# A helical minibinder against a DjlA N-terminal domain protein

The surface covered by this binder was largely helical and hydrophobic, formed by the target's N-terminus, its long C-terminal helix and the helices nearby. The target was the co-chaperone DjlA N-terminal domain-containing protein from an unclassified Candidatus Arthromitus, and the sequence shown may be one domain of it.

Target sequence: MFLSLFTDRERDLFYTLSLHLIESDGIITGEEKTMLEGFKLESGRKLERIHGTPNEIISELSLSSDKIKNCILLELIYVALSDNNYTENERSIISKVVSEFDICDSKFREIFDWVTNLKGMYSKILELVNVR

Starting binder, 86 residues: MRISKDVRSRLKDLAIDLLEMVLGIDEDDAEEMLKDFSQEEKVALIWAVARYAAANSDDKDLVREVYSRFSDLVRDVFADEDDDDD

This is the structural model for those sequences.
């Protein structure tokens, strides 16, 4: 959603964290593939996997502006909730991001609620197309 | 979300355009659908229609145009808000 606001480096780092979230449960779903394709379309170029641990990638992203860090967290929560299976491994990664980005609990709840509304809107589009 | 009058108008126009381009909903029906949407709901709708196009359209030029217009909107909505009256 917000990748047009990121630098090319931020996009590749975010893409790499997204892959870590998706791969934490093994099987990549069709919804996750569509989401990754959307990231490539928003970026207007190929996204590259960056070498490094999740912690190293999170630490580099923590240097971005507060606005960009909030957008990154929103995108990562969206990735984690994409298959309706918010696993303990995904929660662990998100918790590290929240801690390293120094994002307070009230802001985290605000972002999480926004992601829930975003998923609700996509479901409404599917209903619109499939009913009648 | 706090946005300028110009950006609010562009949100509405883009939402109508995408509903027509991707879903085939005519302008009058799209406008009626959107009349009670908040600006946040319009952003969410535009994103959802863009994602639907990526998943379901065989027309690659259409999908590219939808995402280009979506990306332009996101930059305008979340750019520096010095444009707002405050």

All structures and outcomes here were computed, and none was backed by experiment. Each step made two swaps in the binder and was compared with the incumbent, the best design up to that point.

## 1. L23Y and S71Y

Swapping in L23Y and S71Y gave a large predicted loss. In the starting design, Leu23 of helix 1 lay against the target's Ile125 and Val129, while Ser71 of helix 4 made a backbone hydrogen bond with the target's Ser4. Either tyrosine may have been too bulky, but the variant could not be placed reliably on the target.

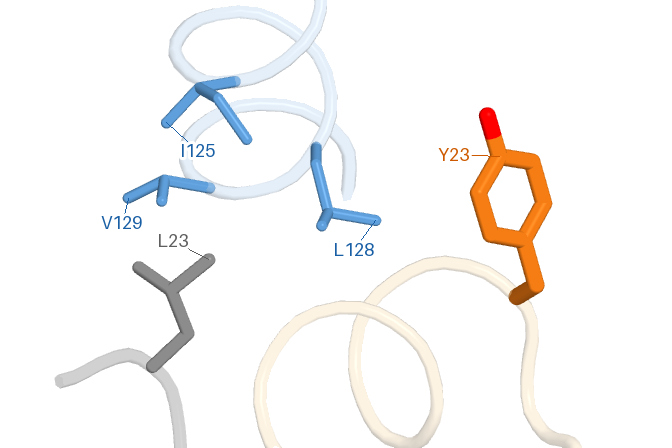
L23Y overlaid on the earlier pose near Ile125, Leu128 and Val129, with the old side chain gray, the new one orange and target residues blue. Each close-up shows one of several predicted models, with close polar atoms joined by dashes; a bond that most other predictions lack is treated as absent in the text.

## 2. I25L and E40V

I25L with E40V left predicted binding essentially unchanged. The binder's loop residue Ile25 had no persistent contact, and leucine only grazed the target's Arg132. On helix 3, Val40 rested on the target's Trp114, which Glu40 had merely brushed. That extra nonpolar contact brought no evident benefit, and the starting design stayed.

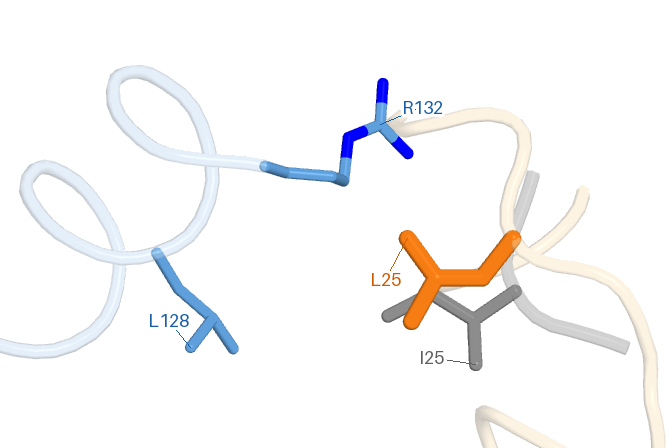
I25L beside the target's Leu128 and Arg132.

## 3. V43A and R51Q

V43A and R51Q together were predicted to diminish binding sharply. On helix 3, Val43 had touched the target's Met1, and Arg51 had hydrogen-bonded to its Tyr78 while lying against Tyr122. Both replacements were shorter, but with no dependable model of the complex, the loss could not be traced to a particular contact.

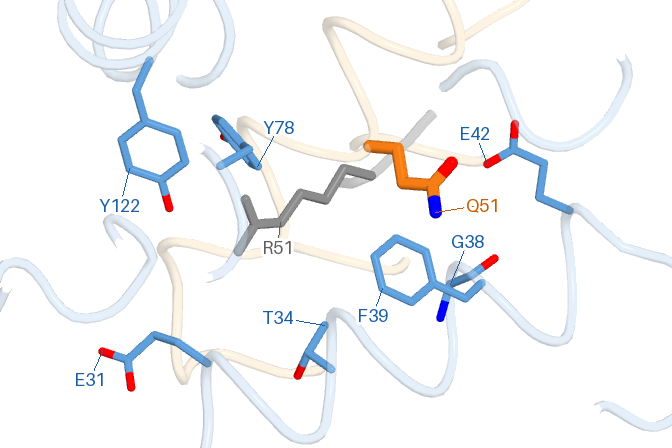
R51Q with the target's Glu31, Thr34, Glu42, Tyr78 and Tyr122 among the residues drawn.

## 4. R51L and S71H

A large predicted loss followed R51L and S71H. Leucine could not supply the binder Arg51's hydrogen bond to the target's Tyr78, and histidine put a ring where a small serine had approached the target's Ser4. No convincing binding mode emerged, so crowding at position 71 remained only a possibility.

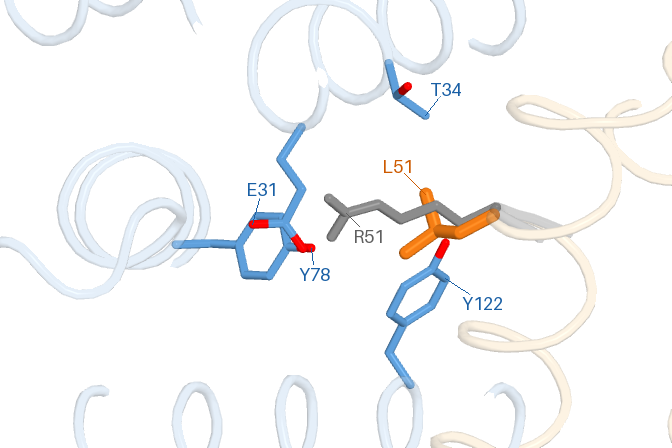
R51L overlaid on the earlier pose, near the target's Glu31, Thr34, Tyr78 and Tyr122.

## 5. L45A and S71Y

Pairing L45A with S71Y was also predicted to diminish binding greatly, and left the binder's placement uncertain. Leu45 on helix 3 had covered the target's Met121 and Ile125, and alanine offered much less hydrophobic surface. Tyr71 had now appeared in two heavy losses, though never alone.

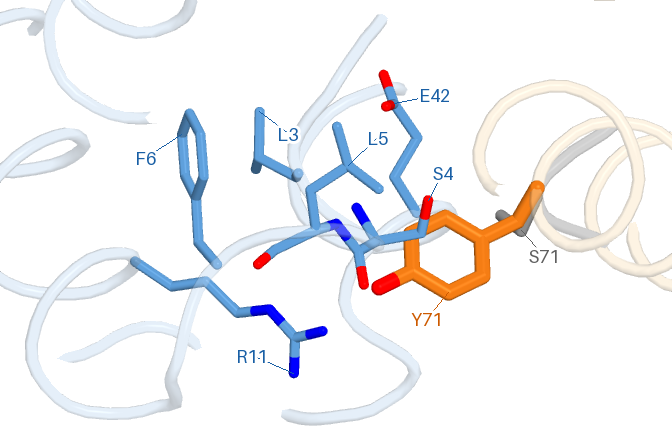
S71Y overlaid on the earlier pose, near target residues including Ser4, Leu5, Phe6 and Glu42.

## 6. F37Y and V49Y

F37Y and V49Y produced a steep predicted loss. The binder's loop residue Phe37 had only skimmed the target's Met121, and Val49 on helix 3 had only skimmed Ile125. Such light contacts did not explain the result, and the variant had no trustworthy pose. The tyrosines may have disturbed the binder's own packing.

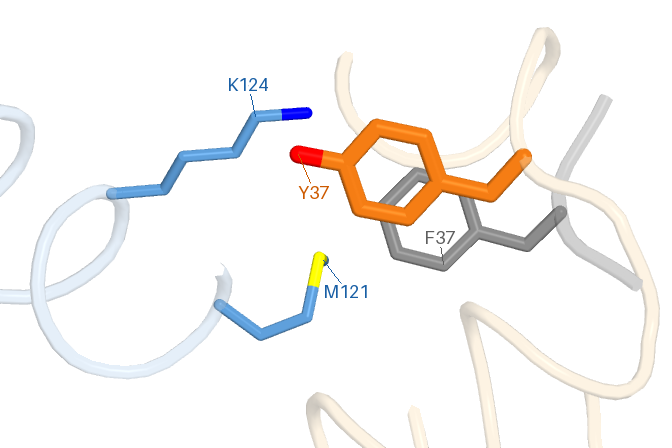
F37Y next to the target's Met121 and Lys124.

## 7. M33R and F78P

With M33R and F78P came another large predicted loss, and no well-defined complex. Met33 on helix 2 had leaned on the target's Leu128, an unpromising partner for a charged arginine. Phe78 on helix 4 had covered the target's Phe2 and Leu5 and made a backbone hydrogen bond with Lys67. Proline removed the aromatic ring and could also have distorted the helix.

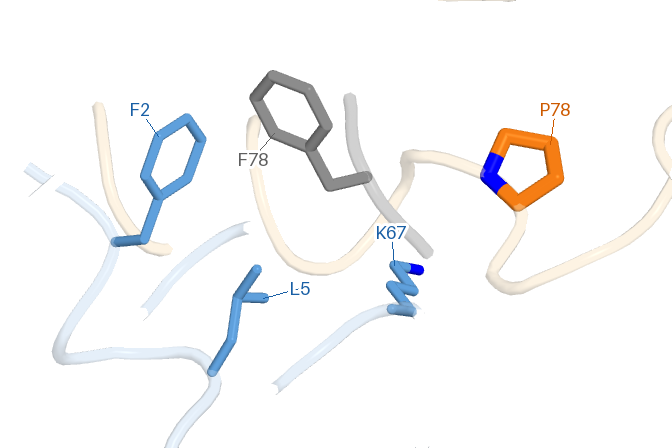
F78P overlaid on the earlier pose, with the target's Phe2, Leu5 and Lys67.

## 8. E41R and Y52Q

The swaps E41R and Y52Q, both on helix 3, were predicted to diminish binding severely. Glu41 had hardly reached the target's Met121, whereas Tyr52 had spread across Ile125, Leu126 and Val129. Glutamine seemed a poor cover for that aliphatic patch, although the charge reversal could have contributed and the variant's position was unresolved.

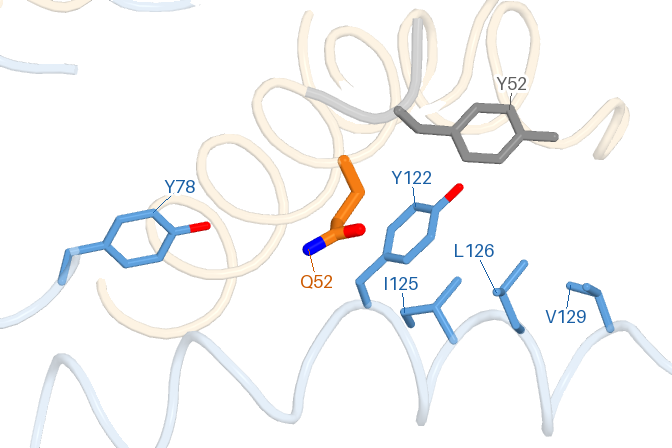
Y52Q with the target's Tyr78, Tyr122, Ile125, Leu126 and Val129.

## 9. W47Y and V49F

W47Y plus V49F amounted to a large predicted loss. The indole of the binder's Trp47 had bridged the target's Met1, Tyr78 and Leu118, a span that tyrosine might not fill. Phenylalanine again brought a ring to position 49, near the target's Ile125. Without a credible pose, the two effects could not be separated.

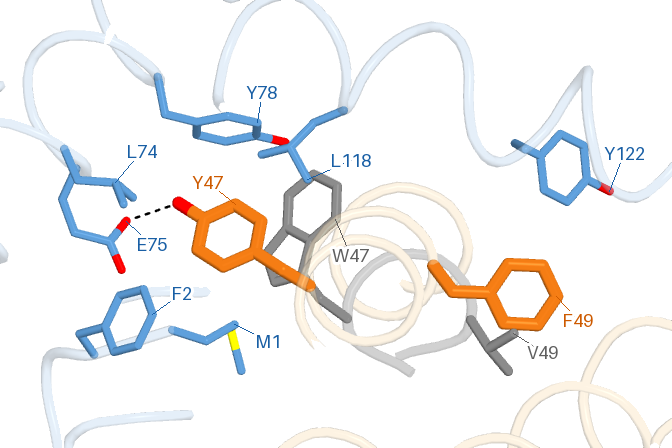
W47Y and V49F with target residues including Met1, Phe2, Tyr78, Leu118 and Tyr122.

## 10. A44L and R51A

A44L and R51A delivered a predicted gain. On helix 3, Ala44 had reached only the target's Met121, but leucine also engaged Trp114, Asn117 and Leu118, apparently filling spare room. Ala51 still touched the target's Tyr122 while giving up the hydrogen bond to Tyr78, so that bond was dispensable here.

Nearby, the binder's Glu40 gained a hydrogen bond to Trp114, Val43 settled against the same ring, and Trp47 reached the target's Leu74. The added packing was a plausible cause, though neither swap was tested alone. This design became the incumbent.

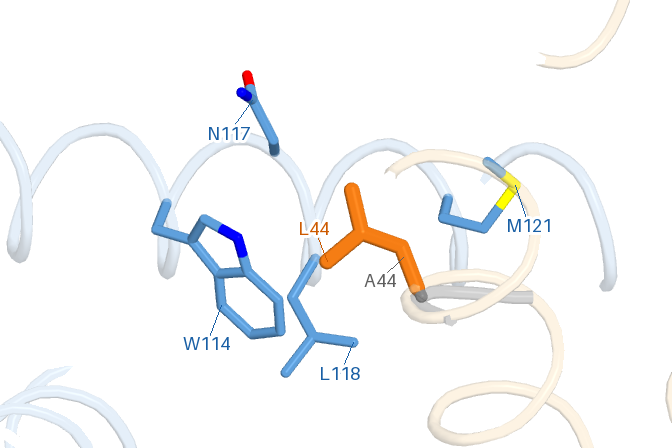
A44L among the target's Trp114, Asn117, Leu118 and Met121.

## 11. L45W and A48K

Introducing L45W and A48K was predicted to diminish binding drastically. The binder's Leu45 had sat on the target's Met121 and Ile125, and Ala48 had nestled against Met121 and Tyr122. An indole and a long charged side chain were probably too much for this close approach, though no reliable pose was available to confirm it.

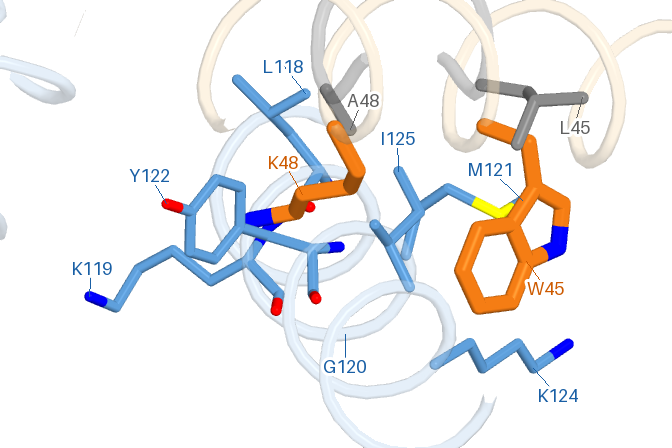
A48K and L45W overlaid on the earlier pose, near target residues including Leu118, Met121, Tyr122 and Ile125.

## 12. L45F and F78I

The outcome of L45F with F78I was a predicted loss. The binder's Phe45 met the same target residues as leucine, Met121 and Ile125. Ile78 touched the target's Leu5 and Lys67 but gave up phenylalanine's contacts with Met1 and Phe2 and its backbone hydrogen bond to Lys67. The bond between Ser71 and the target's Ser4 also disappeared, suggesting that helix 4 sat less snugly.

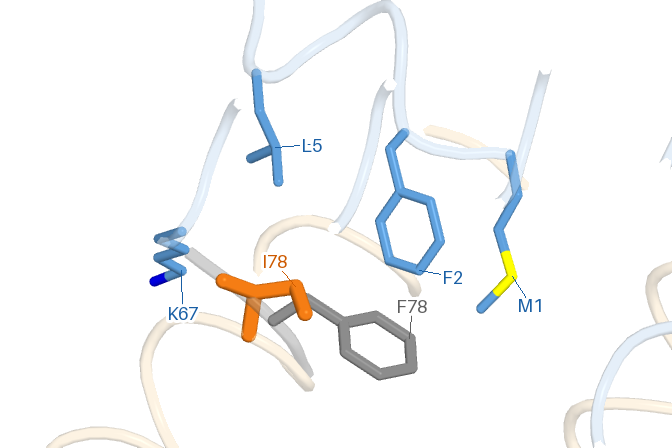
F78I with the target's Met1, Phe2, Leu5 and Lys67.

## 13. L45W and A48L

Combining L45W with A48L led to a heavy predicted loss and no settled binding mode. Leucine avoided the charge of lysine at binder position 48, yet still added bulk against the target's Met121 and Tyr122. Because tryptophan at position 45 accompanied both attempts, it could have accounted for either loss.

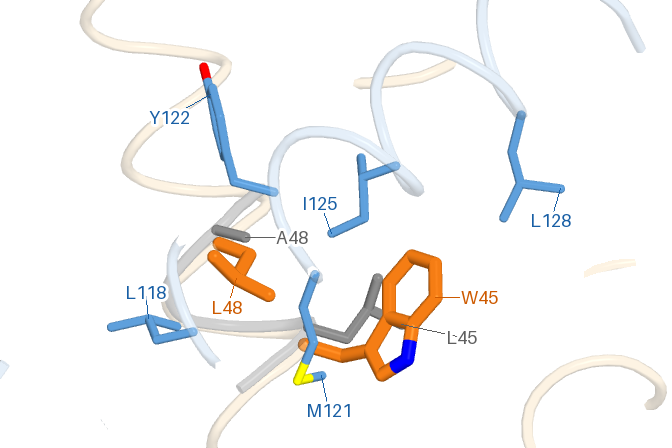
A48L and L45W facing the target's Leu118, Met121, Tyr122, Ile125 and Leu128.

## 14. A55K and V74S

A55K together with V74S was predicted to boost binding. On helix 3, Ala55 had touched the target's Thr34, whereas lysine reached Glu31 and formed a salt bridge. On helix 4, Val74 had contacted the target's Met1, Phe2 and Leu5. Serine kept only Met1, but hydrogen-bonded to its backbone.

The binder's Trp47 also picked up the target's Phe2 and Phe70 picked up Glu42, while Val43 let go of Met1. Either new polar interaction might have outweighed the lost packing. Both swaps were carried forward.

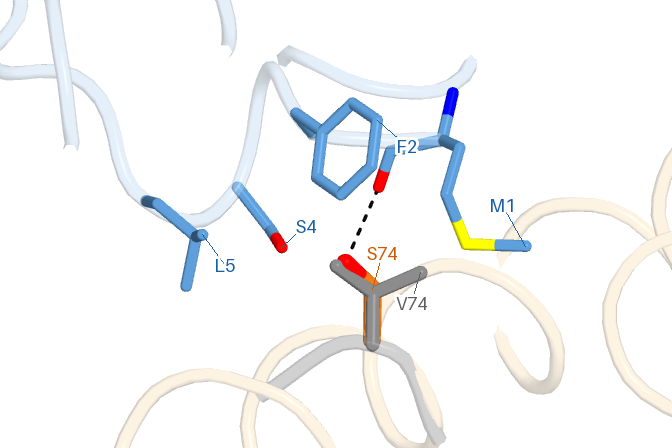
V74S near the target's Met1, Phe2, Ser4 and Leu5.

## 15. A54L and D86N

A further predicted gain came from A54L and D86N. Ala54 on helix 3 had scarcely met the target's Thr34, while leucine packed against both Thr34 and Glu37, presumably using their nonpolar carbons. The binder's last residue had no lasting target contact as either Asp86 or Asn86. Leucine was thus the likelier contributor, although removing a negative charge could have mattered. The pair joined the incumbent.

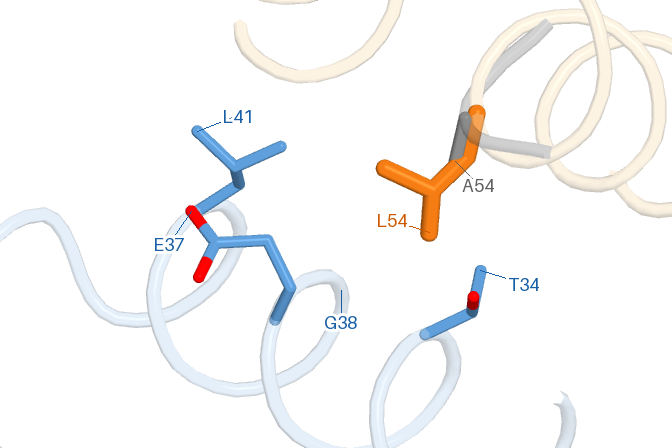
A54L alongside the target's Thr34, Glu37, Gly38 and Leu41.

## 16. L45A and F78M

L45A and F78M were predicted to diminish binding substantially. The binder's Ala45 kept the target's Met121 but lost Ile125. Met78 touched Phe2, Leu5 and Lys67, without phenylalanine's Met1 contact or backbone hydrogen bond. Although the binder's Arg75 gained the target's Leu5, Ile25 slipped off Leu128 and Tyr52 off Tyr122, suggesting a looser hold on the C-terminal helix.

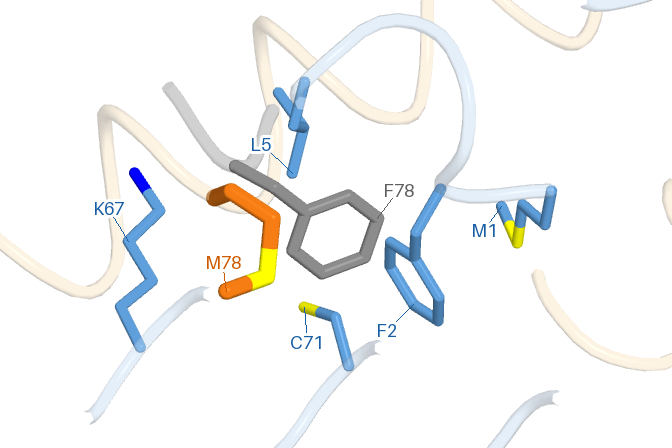
F78M with the target's Met1, Phe2, Leu5, Lys67 and Cys71.

## 17. W47Y and S71N

For W47Y and S71N, the result was a predicted loss. The binder's Tyr47 retained the target's Met1, Tyr78 and Leu118 but lost Phe2, Leu74, Glu75 and Trp114, and it hydrogen-bonded to the Met1 backbone. Asn71 touched the target's Ser4 and Glu42, exchanging the bond with Ser4 for one to the Glu42 backbone. The binder's Ser74 no longer packed against Met1. The new hydrogen bonds apparently did not repay the lost coverage.

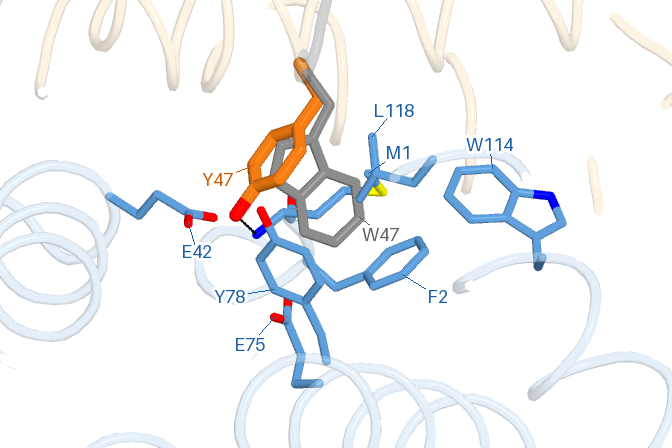
W47Y amid target residues including Met1, Phe2, Glu75, Tyr78, Trp114 and Leu118.

## 18. Y52K and A79V

Y52K with A79V brought a large predicted loss. The binder's Lys52 held only the target's Tyr122, abandoning Ile125, Leu126 and Val129. Leu23 and Val49 also came off the target's Ile125, and Ile25 shifted from Leu128 to Val129. Loop position 79 stayed marginal as valine, just grazing the target's Lys67. As with glutamine, uncovering the hydrophobic patch under Tyr52 was the likelier explanation.

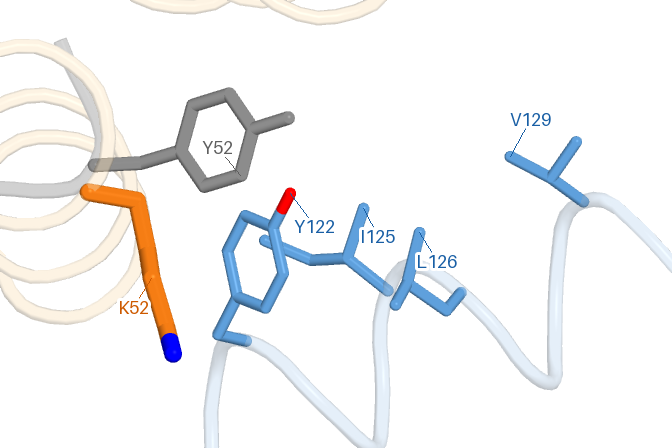
Y52K opposite the target's Tyr122, Ile125, Leu126 and Val129.

## 19. W47Y and F78M

W47Y alongside F78M was predicted to diminish binding. This time the binder's Tyr47 kept the target's Met1, Phe2 and Trp114 but lost Leu74, Glu75, Tyr78 and Leu118. Met78 preserved the Phe2 and Leu5 contacts and the backbone bond with Lys67, though both it and Ser74 stopped packing on Met1. Tyrosine again seemed able to cover only part of tryptophan's site.

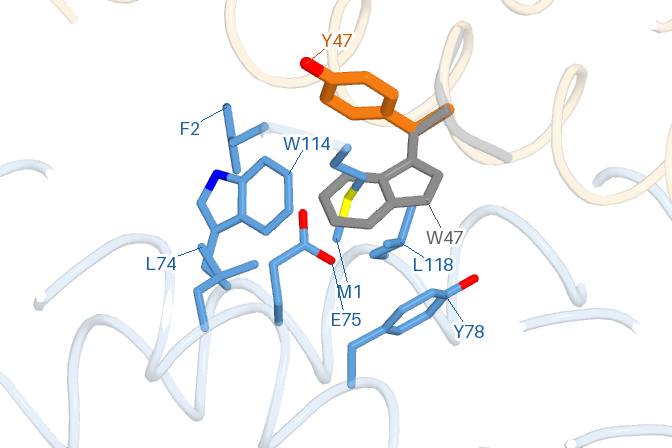
W47Y surrounded by the target's Met1, Phe2, Leu74, Glu75, Tyr78, Trp114 and Leu118.

## What the target wants from a binder

The best design was that of step 15, carrying A44L, R51A, A54L, A55K, V74S and D86N. It represented a large predicted gain over the start, with a confidently modelled interface.

Final binder: MRISKDVRSRLKDLAIDLLEMVLGIDEDDAEEMLKDFSQEEKVLLIWAVAAYALKNSDDKDLVREVYSRFSDLSRDVFADEDDDDN

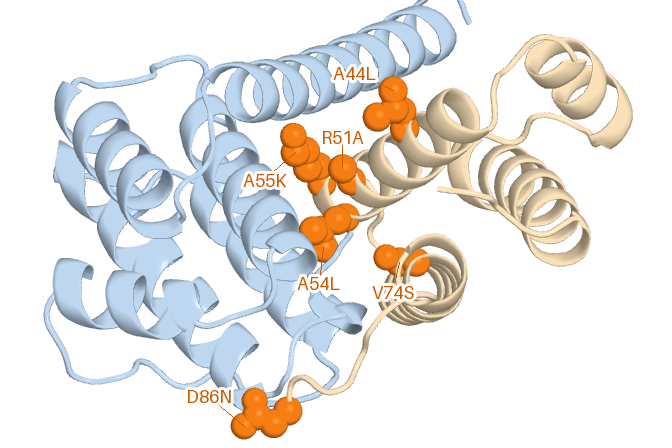
The final complex, with the target pale blue, the binder pale orange and side chains that differ from the start as orange spheres.

The predictions favored a broad hydrophobic face on binder helix 3. Trp47 bridged the target's N-terminus and the region of Tyr78 and Leu118, Leu44 filled the space between Trp114 and Met121, Leu45 covered Met121 and Ile125, and Tyr52 shielded the patch from Tyr122 to Val129. Small alanines at binder positions 48 and 51 fitted against Tyr122. At the edge, the preferred design set Leu54 against the target's Thr34 and Glu37, a positive Lys55 opposite Glu31, and Glu40 as a hydrogen-bond partner for Trp114.

On helix 4, the predictions favored aromatic Phe78 over the target's Met1, Phe2 and Leu5, with small serines at 71 and 74 hydrogen-bonding to Ser4 and Met1. The binder's Tyr67 and Phe70, never varied, lay against the target's Glu42 and its surroundings.

The predictions disfavored designs with smaller residues at binder positions 47 or 78, glutamine or lysine at 52, alanine or an aromatic at 45, or added bulk at 48, 49 or 71. Since every swap came with a partner, these preferences were inferences, firmest where a position was changed repeatedly and the modelled contacts told the same story.